# A minibinder against a cytoplasmic protein from Anaerolineae

The target is a cytoplasmic protein from Anaerolineae, or possibly one domain of it.

Target sequence: MKYTVDSDIYSVYPDLYTGIAVLSGVNNSASPPEVVALLAEAEARLRAGGGPRPASEHPHVAAWRAAYSTFGVKPSKYRSAVEALARRVLKGGDLPHINKLVDLGNCLSVKYVLPIAAYDLDRVTGDIVIKFATGDEEFVPLGTTEVEHPEPGEVVYTDSDGKEALSRRWNWRQSDKAKAVEGTERVLLTVEGVNRIPRETVERATKELIELLQQFCGGKAQYFLLHKEEQEAEFEV

Starting binder: NKVSEEDMKIIEELMKELTDLANELGDKDAGPFLIIAKRFVAKGNAKAAKRFLRKPIKMLKELRDALN

Predicted starting complex, target first:
């Protein structure tokens, strides 16, 4: 299986760094109290370190807002995944507890203030490609059966030879197709930095994510870092 | 697949309109939109290039009209 960022993406986002964690043989179930405590600690640290300031003033959130504006989306209307989490936490809300894979992903997303997504590789058809949408791709929103189409020029994650979208507006919304569920055994997680977010921050977040995933879910892990000079990862699952 | 001469003319007019609107507003940058449209043209996808360009044009027109 391949994960490829289309070279056109790097023509617009030359400092995109994508940390990739591929795990096989994981045991995904409801989060134990230890994982819940890690998530709660990350939430508390964000509240304490950020104070009462708006999430939009965080440098990483601002970087992602600029990325959304660059492909023609109003960031005040469509928020990146990490901004949505940060806003909920900074307003005093707790993040939901879904399963170990998702909750550990959200824990690190809040800790590093980076968007992190999880895809069940058994629910992905063929290779994954990140590209500018043509507008003909099919997307089924999480929890629905209605087919939508991305708008031309938005960034999408795709499978099925680029015909189906796994996400819309980059990391704004994930499809129902490849969501991580209880019983997921093969997973891909992504950690994304754009617009001067340091490569080293993406690397550190991805490596810590792998350590926590192996600790609580087990399995074998593979690490990749994609950037303008290394645009594709190939891995066995 | 190449974009036809007729489609290229339409796309160039849309890119000019977008650039002129961005310059009129003074604090808007058409550059990223032009780059994305040119990538669709390089791939022979005139439909996507045209559909994409119309959206920021509409957005900037609405902003200009709101300022007047």

Every structure and change in binding described here is a computed prediction, not a measurement.

## Helix 2 beside the target's Val12

If leucine is put in place of the binder's Ile35, predicted binding goes up. Both side chains rest against the target's Val12, so the contacts do not explain the gain. Leucine generally suits a helix better than the β-branched isoleucine, which may help here in helix 2. This mutant becomes the incumbent, the design against which the next is judged.

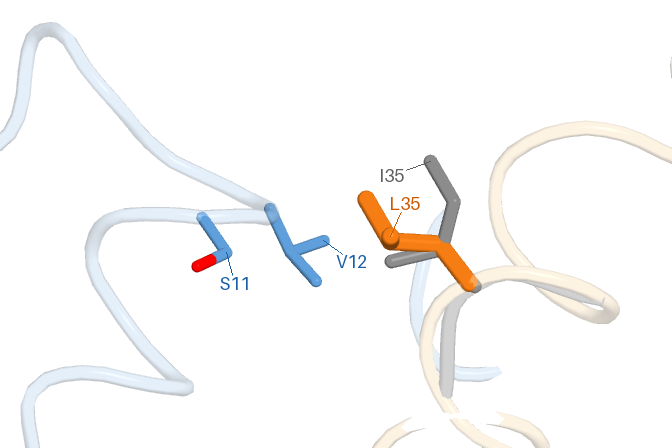
Leucine (orange) in place of Ile35 (gray), with the target's Ser11 and Val12 (blue). The close-ups each come from a single predicted structure, whose polar contacts are dashed; some don't hold up in repeat predictions, and the text doesn't count them.

## Position 55 and the aromatic residues of helix 2

Arginine in place of Lys55 likely makes a far poorer binder than the incumbent. The lysine, in helix 3, forms a salt bridge with the target's Glu151 and a hydrogen bond to the backbone of Gly72. Arginine keeps the charge, yet the mutant has no reliable docked structure, and the cause is unclear. Lysine stays.

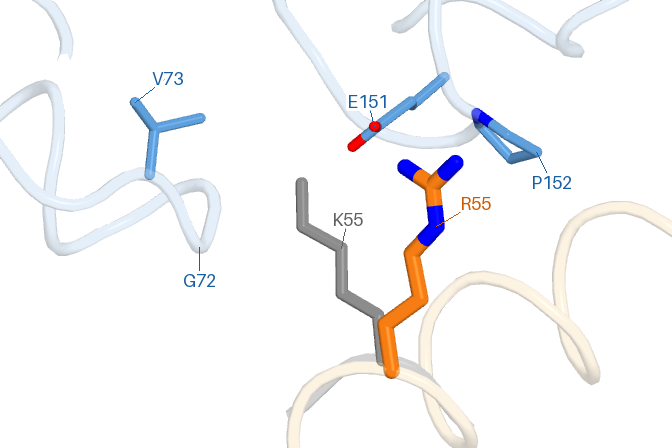
Arginine in place of Lys55, overlaid on the incumbent's pose, near the target's Gly72, Val73, Glu151 and Pro152.

The takeaway for lysine in place of Gly26, together with arginine in place of Lys55, is that predicted binding deteriorates sharply. Gly26 lies in a binder loop and has no lasting contact with the target. The binding mode is again uncertain, so the added lysine does not rescue the arginine mutant. Neither mutation is kept.

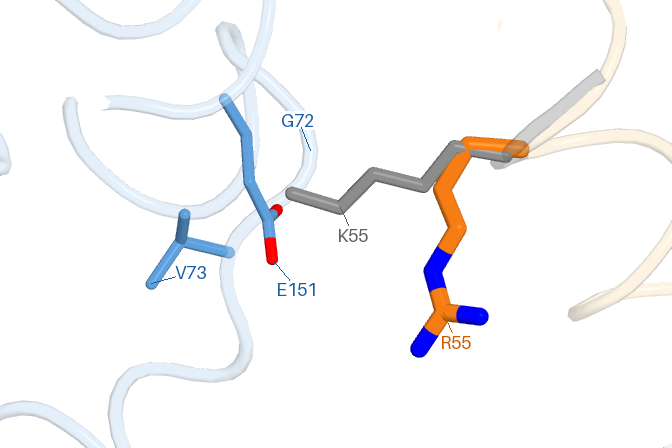
Arginine in place of Lys55, overlaid on the incumbent's pose, beside the target's Gly72, Val73 and Glu151.

With lysine in place of Phe33, leucine in place of Phe40 and threonine in place of Lys55, binding is presumably much reduced. In the incumbent, Phe33 lies against the target's Gly72, while Phe40 covers Ala133, Thr134 and Gly153. The mutant gives up both rings, and threonine cannot supply the salt bridge to Glu151. Any of these losses could explain why it finds no dependable placement, and the set is discarded.

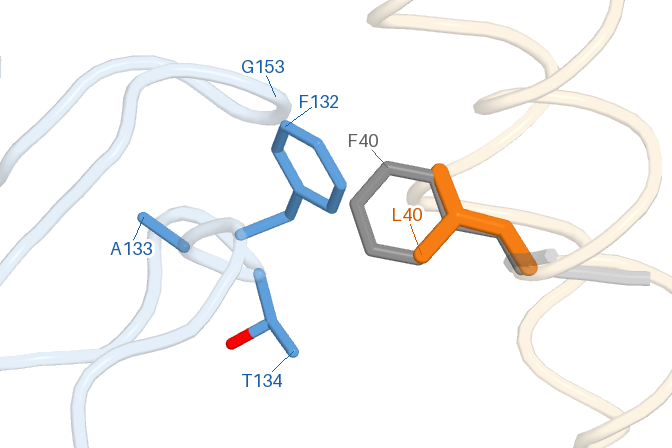
Leucine in place of Phe40, superposed on the incumbent's pose, with the target's Phe132, Ala133, Thr134 and Gly153.

## Position 39 and sites away from the interface

If alanine replaces Pro32 and phenylalanine replaces Arg39, binding is expected to fall steeply. In helix 2, the proline touches the target's Thr70 and the arginine pairs with Asp8. Phenylalanine cannot make that salt bridge, but without a trustworthy model of the complex, the two effects cannot be separated. The incumbent stands.

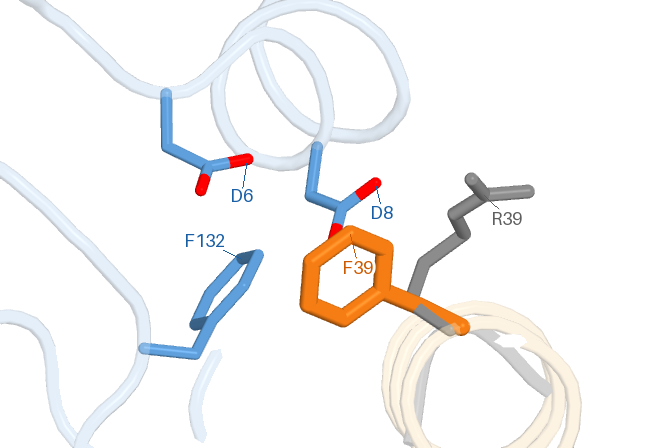
Phenylalanine in place of Arg39, superposed on the incumbent's pose, near the target's Asp6, Asp8 and Phe132.

Proline in place of Glu5, with arginine in place of Lys47, likely gives a much weaker binder. Neither original residue, in helices 1 and 3 respectively, engages the target consistently, so the contacts do not show why docking becomes uncertain. Proline might disturb the start of helix 1. Both mutations are dropped.

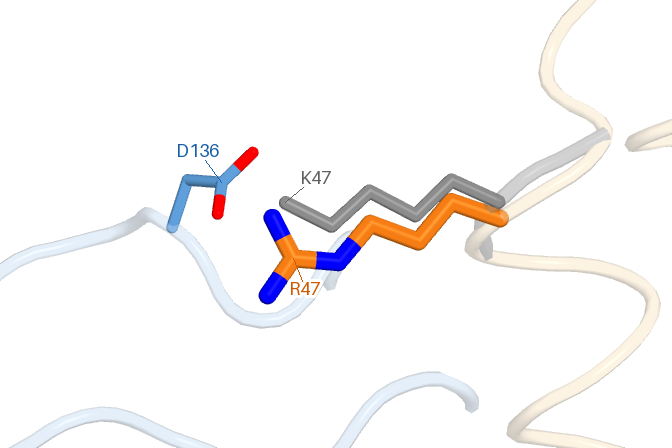
Arginine in place of Lys47, overlaid on the incumbent's pose, with the target's Asp136.

For phenylalanine in place of Arg39, arginine in place of Lys55 and glutamate in place of Ala66, the takeaway is that predicted binding improves greatly. Phe39 gives up the salt bridge to the target's Asp8 but still lies against it, and also reaches Ser11 and Phe132. Arg55 keeps the salt bridge to Glu151 and hydrogen-bonds to the backbones of Phe71, Gly72 and Pro152, tying together two target segments that are distant in sequence. Position 66, in helix 3, makes no stable contact before or after.

Elsewhere, the binder's Phe40 gains the target's Pro152, Met59 meets Gly72, Phe33 trades Gly72 for Ser69, and Lys43 loses its salt bridge to Asp6. Phe39 and Arg55 have each appeared in poorer mutants, so the benefit seems to depend on the combination, perhaps through a small shift in how the binder sits. No single mutation can take the credit, and all three pass into the new incumbent.

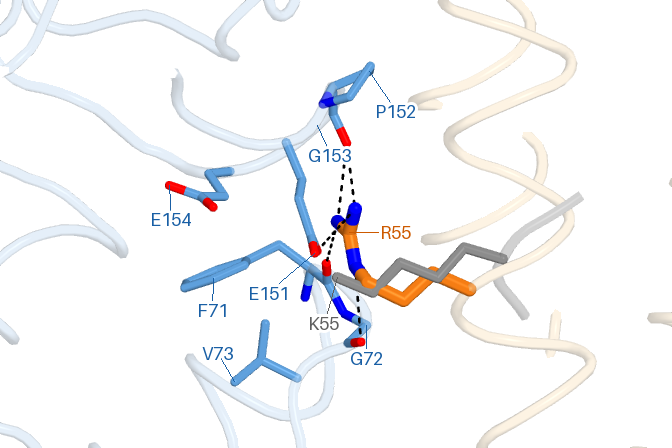
Arginine in place of Lys55, among the target's Phe71, Gly72, Val73 and Glu151 to Glu154.

## The nonpolar face of helix 2

With tyrosine in place of Phe33, binding is presumably maintained. The ring still lies on the target's Ser69 and Thr70, and the tyrosine adds a hydrogen bond to the Ser69 backbone. That bond may only repay the cost of taking the polar groups out of water. The incumbent keeps its phenylalanine.

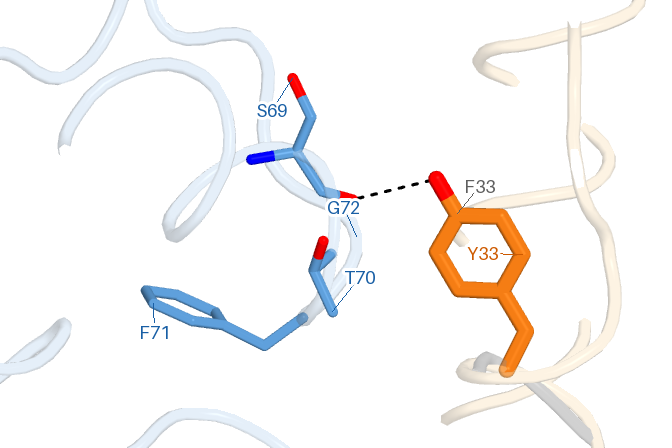
Tyrosine in place of Phe33, beside the target's Ser69, Thr70, Phe71 and Gly72.

If tyrosine replaces each of Ile36, Phe52 and Arg55, predicted binding drops heavily. Ile36 nestles among the target's Val12, Phe71 and Phe132, while Phe52, in helix 3, lies on Pro152 and Gly153. The mutations add bulk at both sites and remove the charge that pairs with Glu151. No convincing complex emerges to show which matters most, and none is retained.

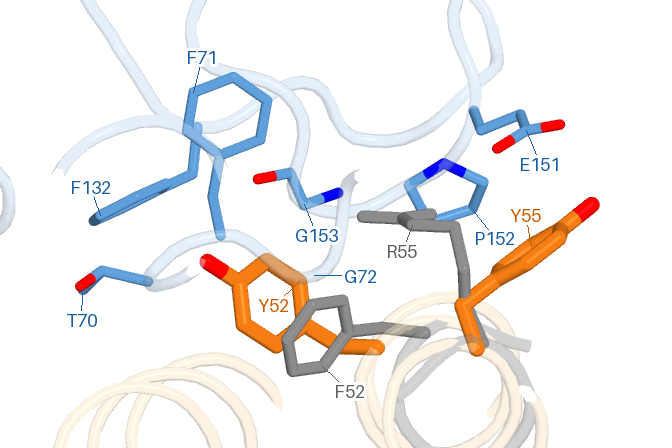
Tyrosines in place of Arg55 and Phe52, overlaid on the incumbent's pose, near the target's Phe71, Gly72, Glu151, Pro152 and Gly153.

Phenylalanine in place of Ile36 is likely a far poorer choice than the incumbent's residue. This lone mutation keeps the site nonpolar, yet leaves the binder without a well-defined position on the target. The hollow formed by the target's Val12, Phe71 and Phe132 probably selects for shape and accommodates a rigid ring poorly. Isoleucine stays.

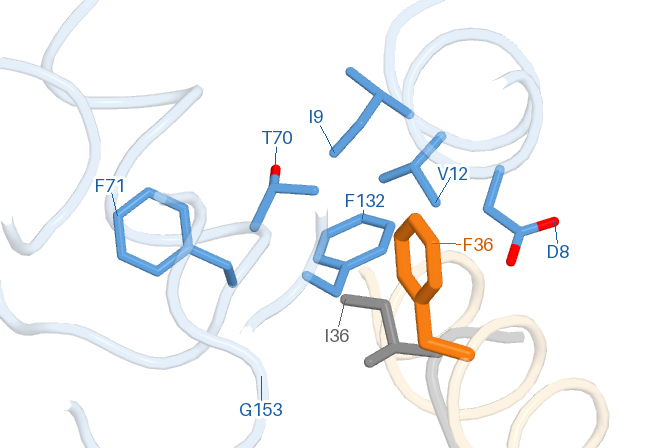
Phenylalanine in place of Ile36, superposed on the incumbent's pose, with target residues including Val12, Phe71 and Phe132.

The takeaway for tyrosine in place of Pro32, valine in place of Ile36 and tyrosine in place of Phe40 is a severe decline in predicted binding. A large ring arrives beside the target's Thr70, valine may underfill the isoleucine's hollow, and a hydroxyl is added where Phe40 covers Ala133, Thr134, Pro152 and Gly153. These remain possibilities, since the docking is unreliable. The mutant is set aside.

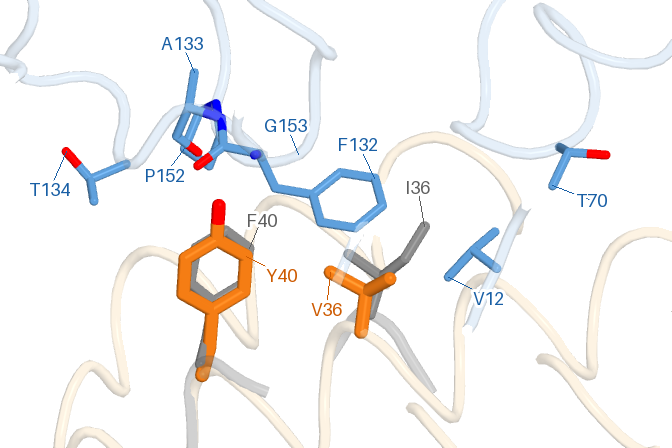
Tyrosine in place of Phe40 and valine in place of Ile36, overlaid on the incumbent's pose, near the target's Val12, Phe132, Thr134 and Gly153.

## Helix 3 along the target's Gly72 to Lys74 loop

With leucine in place of Arg55 and aspartate in place of Glu62, binding is presumably far weaker. Leucine's side chain can form neither the arginine's hydrogen bonds nor its salt bridge. Glu62 pairs with the target's Lys74, which the shorter aspartate may struggle to reach. The mutant settles into no credible binding mode, and both original residues remain.

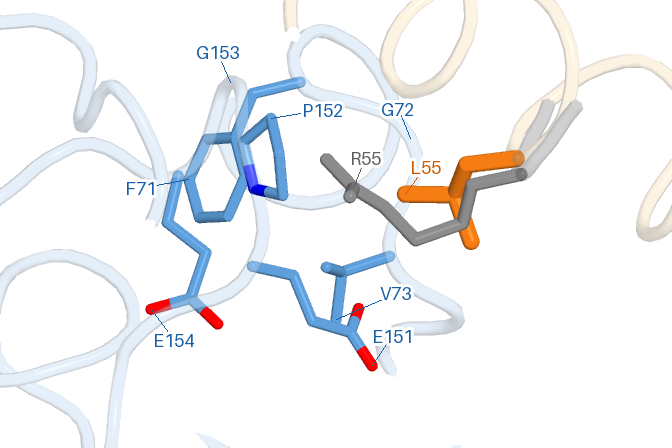
Leucine in place of Arg55, superposed on the incumbent's pose, near the target's Phe71, Gly72, Glu151 and Pro152.

If leucine takes the place of Met59, modelled binding goes down sharply. Methionine stretches along the target's Gly72, Val73 and Lys74, whereas leucine touches only Lys74. The binder's Phe33 also loses contact with Ser69, and Arg55 no longer presses against Gly72. A long, flexible side chain seems to follow this loop better than a shorter, branched one, and methionine is kept.

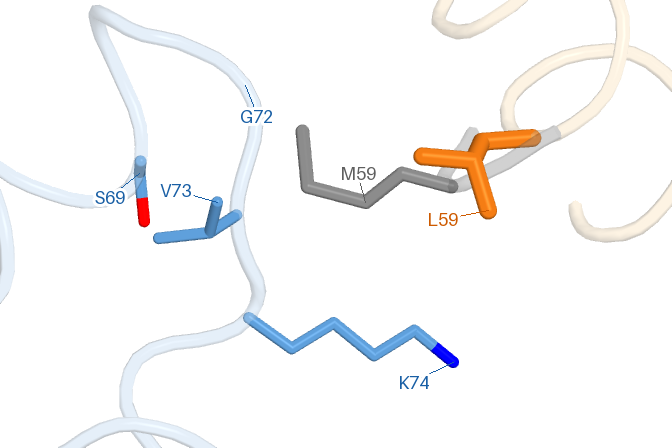
Leucine in place of Met59, beside the target's Ser69, Gly72, Val73 and Lys74.

Tyrosine in place of Phe40, with arginine in place of Met59, likely yields a much poorer binder. Arginine would bring a positive charge close to the target's Lys74, and tyrosine again adds a hydroxyl to the patch around Thr134 and Gly153. With the complex unresolved and neither mutation tested alone, the cause stays open. The incumbent is unchanged.

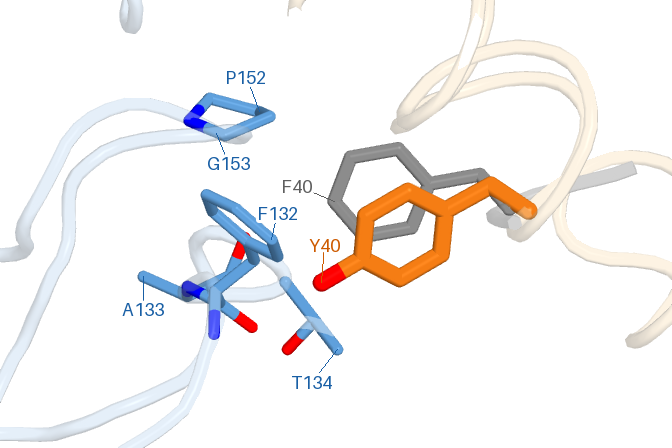
Tyrosine in place of Phe40, overlaid on the incumbent's pose, with the target's Phe132 to Thr134, Pro152 and Gly153.

For tryptophan in place of Arg55, the takeaway is that predicted binding worsens greatly. The model offers no secure placement for this mutant. The neutral indole cannot form a salt bridge with the target's Glu151 and has only one hydrogen-bond donor, so it probably cannot sustain the arginine's network. Arg55 stays.

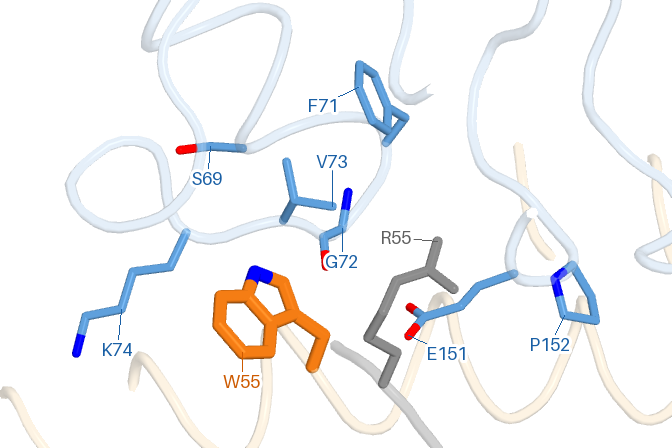
Tryptophan in place of Arg55, with target residues including Phe71, Gly72, Glu151 and Pro152.

## The edges at the target's Thr70 and Pro152

With alanine in place of Pro32 and glutamine in place of Arg51, binding is presumably enhanced. Where proline sat against the target's Thr70, alanine only grazes Thr70 and Val12. Gln51, in helix 3, rests on Pro152 as the arginine did. The binder's Asp29 now meets Ser69 and Thr70 and hydrogen-bonds to the latter, while Phe33 leaves Ser69, Leu35 leaves Val12 and Arg55 loses some contact with Gly72.

Removing the proline may let the start of helix 2 settle closer to the target. However, Ala32 also appeared in a much poorer mutant, and neither mutation is isolated here. Both are carried forward.

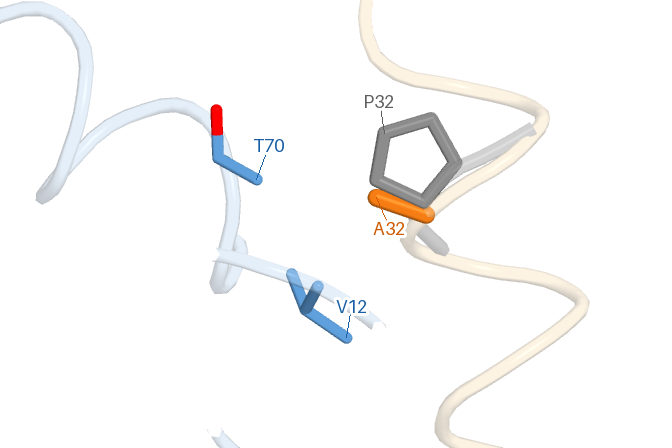
Alanine in place of Pro32, near the target's Val12 and Thr70.

## What this target asks of a binder

This last mutant is the best design overall. It carries Ala32, Leu35, Phe39, Gln51, Arg55 and Glu66, has a confidently modelled interface, and is predicted to bind far better than the starting design.

Final binder: NKVSEEDMKIIEELMKELTDLANELGDKDAGAFLLIAKFFVAKGNAKAAKQFLRRPIKMLKELRDELN

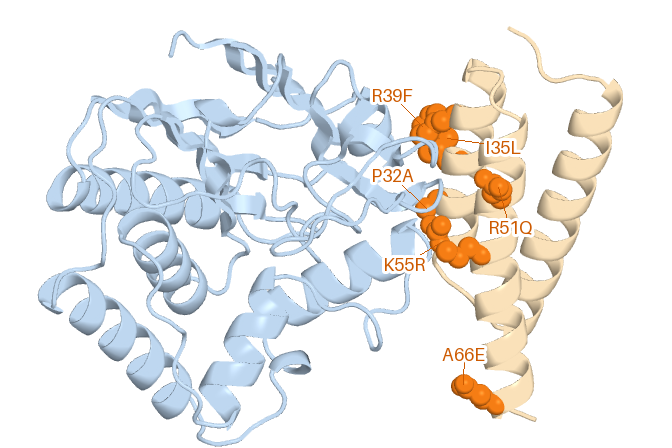
The final complex, with the target pale blue, the binder pale orange and the side chains that differ from the start as orange spheres.

On binder helix 2, the predictions favor a nonpolar face: isoleucine at 36 against the target's Phe71 and Phe132, leucine at 35 beside Ser11, and phenylalanine at 40 over Ala133, Thr134, Pro152 and Gly153. Position 33 accepts phenylalanine or tyrosine. At the margins, the binder's Asp29 hydrogen-bonds to Thr70 and Lys43 pairs with Asp8.

On helix 3, they favor a positive hydrogen-bond donor at 55, linking the target's Glu151 to the backbone around Gly72, and a flexible methionine at 59. The binder's Phe52 covers Pro152 and Gly153, and Glu62 pairs with Lys74. Arg55 and Phe39 are favored only as a set with Glu66, and Ala32 only alongside Gln51 on that background.

The clearest things to avoid are a ring at 36, an uncharged side chain at 55 and leucine at 59. Replacing Phe40 also fares badly, though it is only tested along with other mutations. Even conservative mutations can upset this predicted interface, so each is best judged together with the residues that accompany it.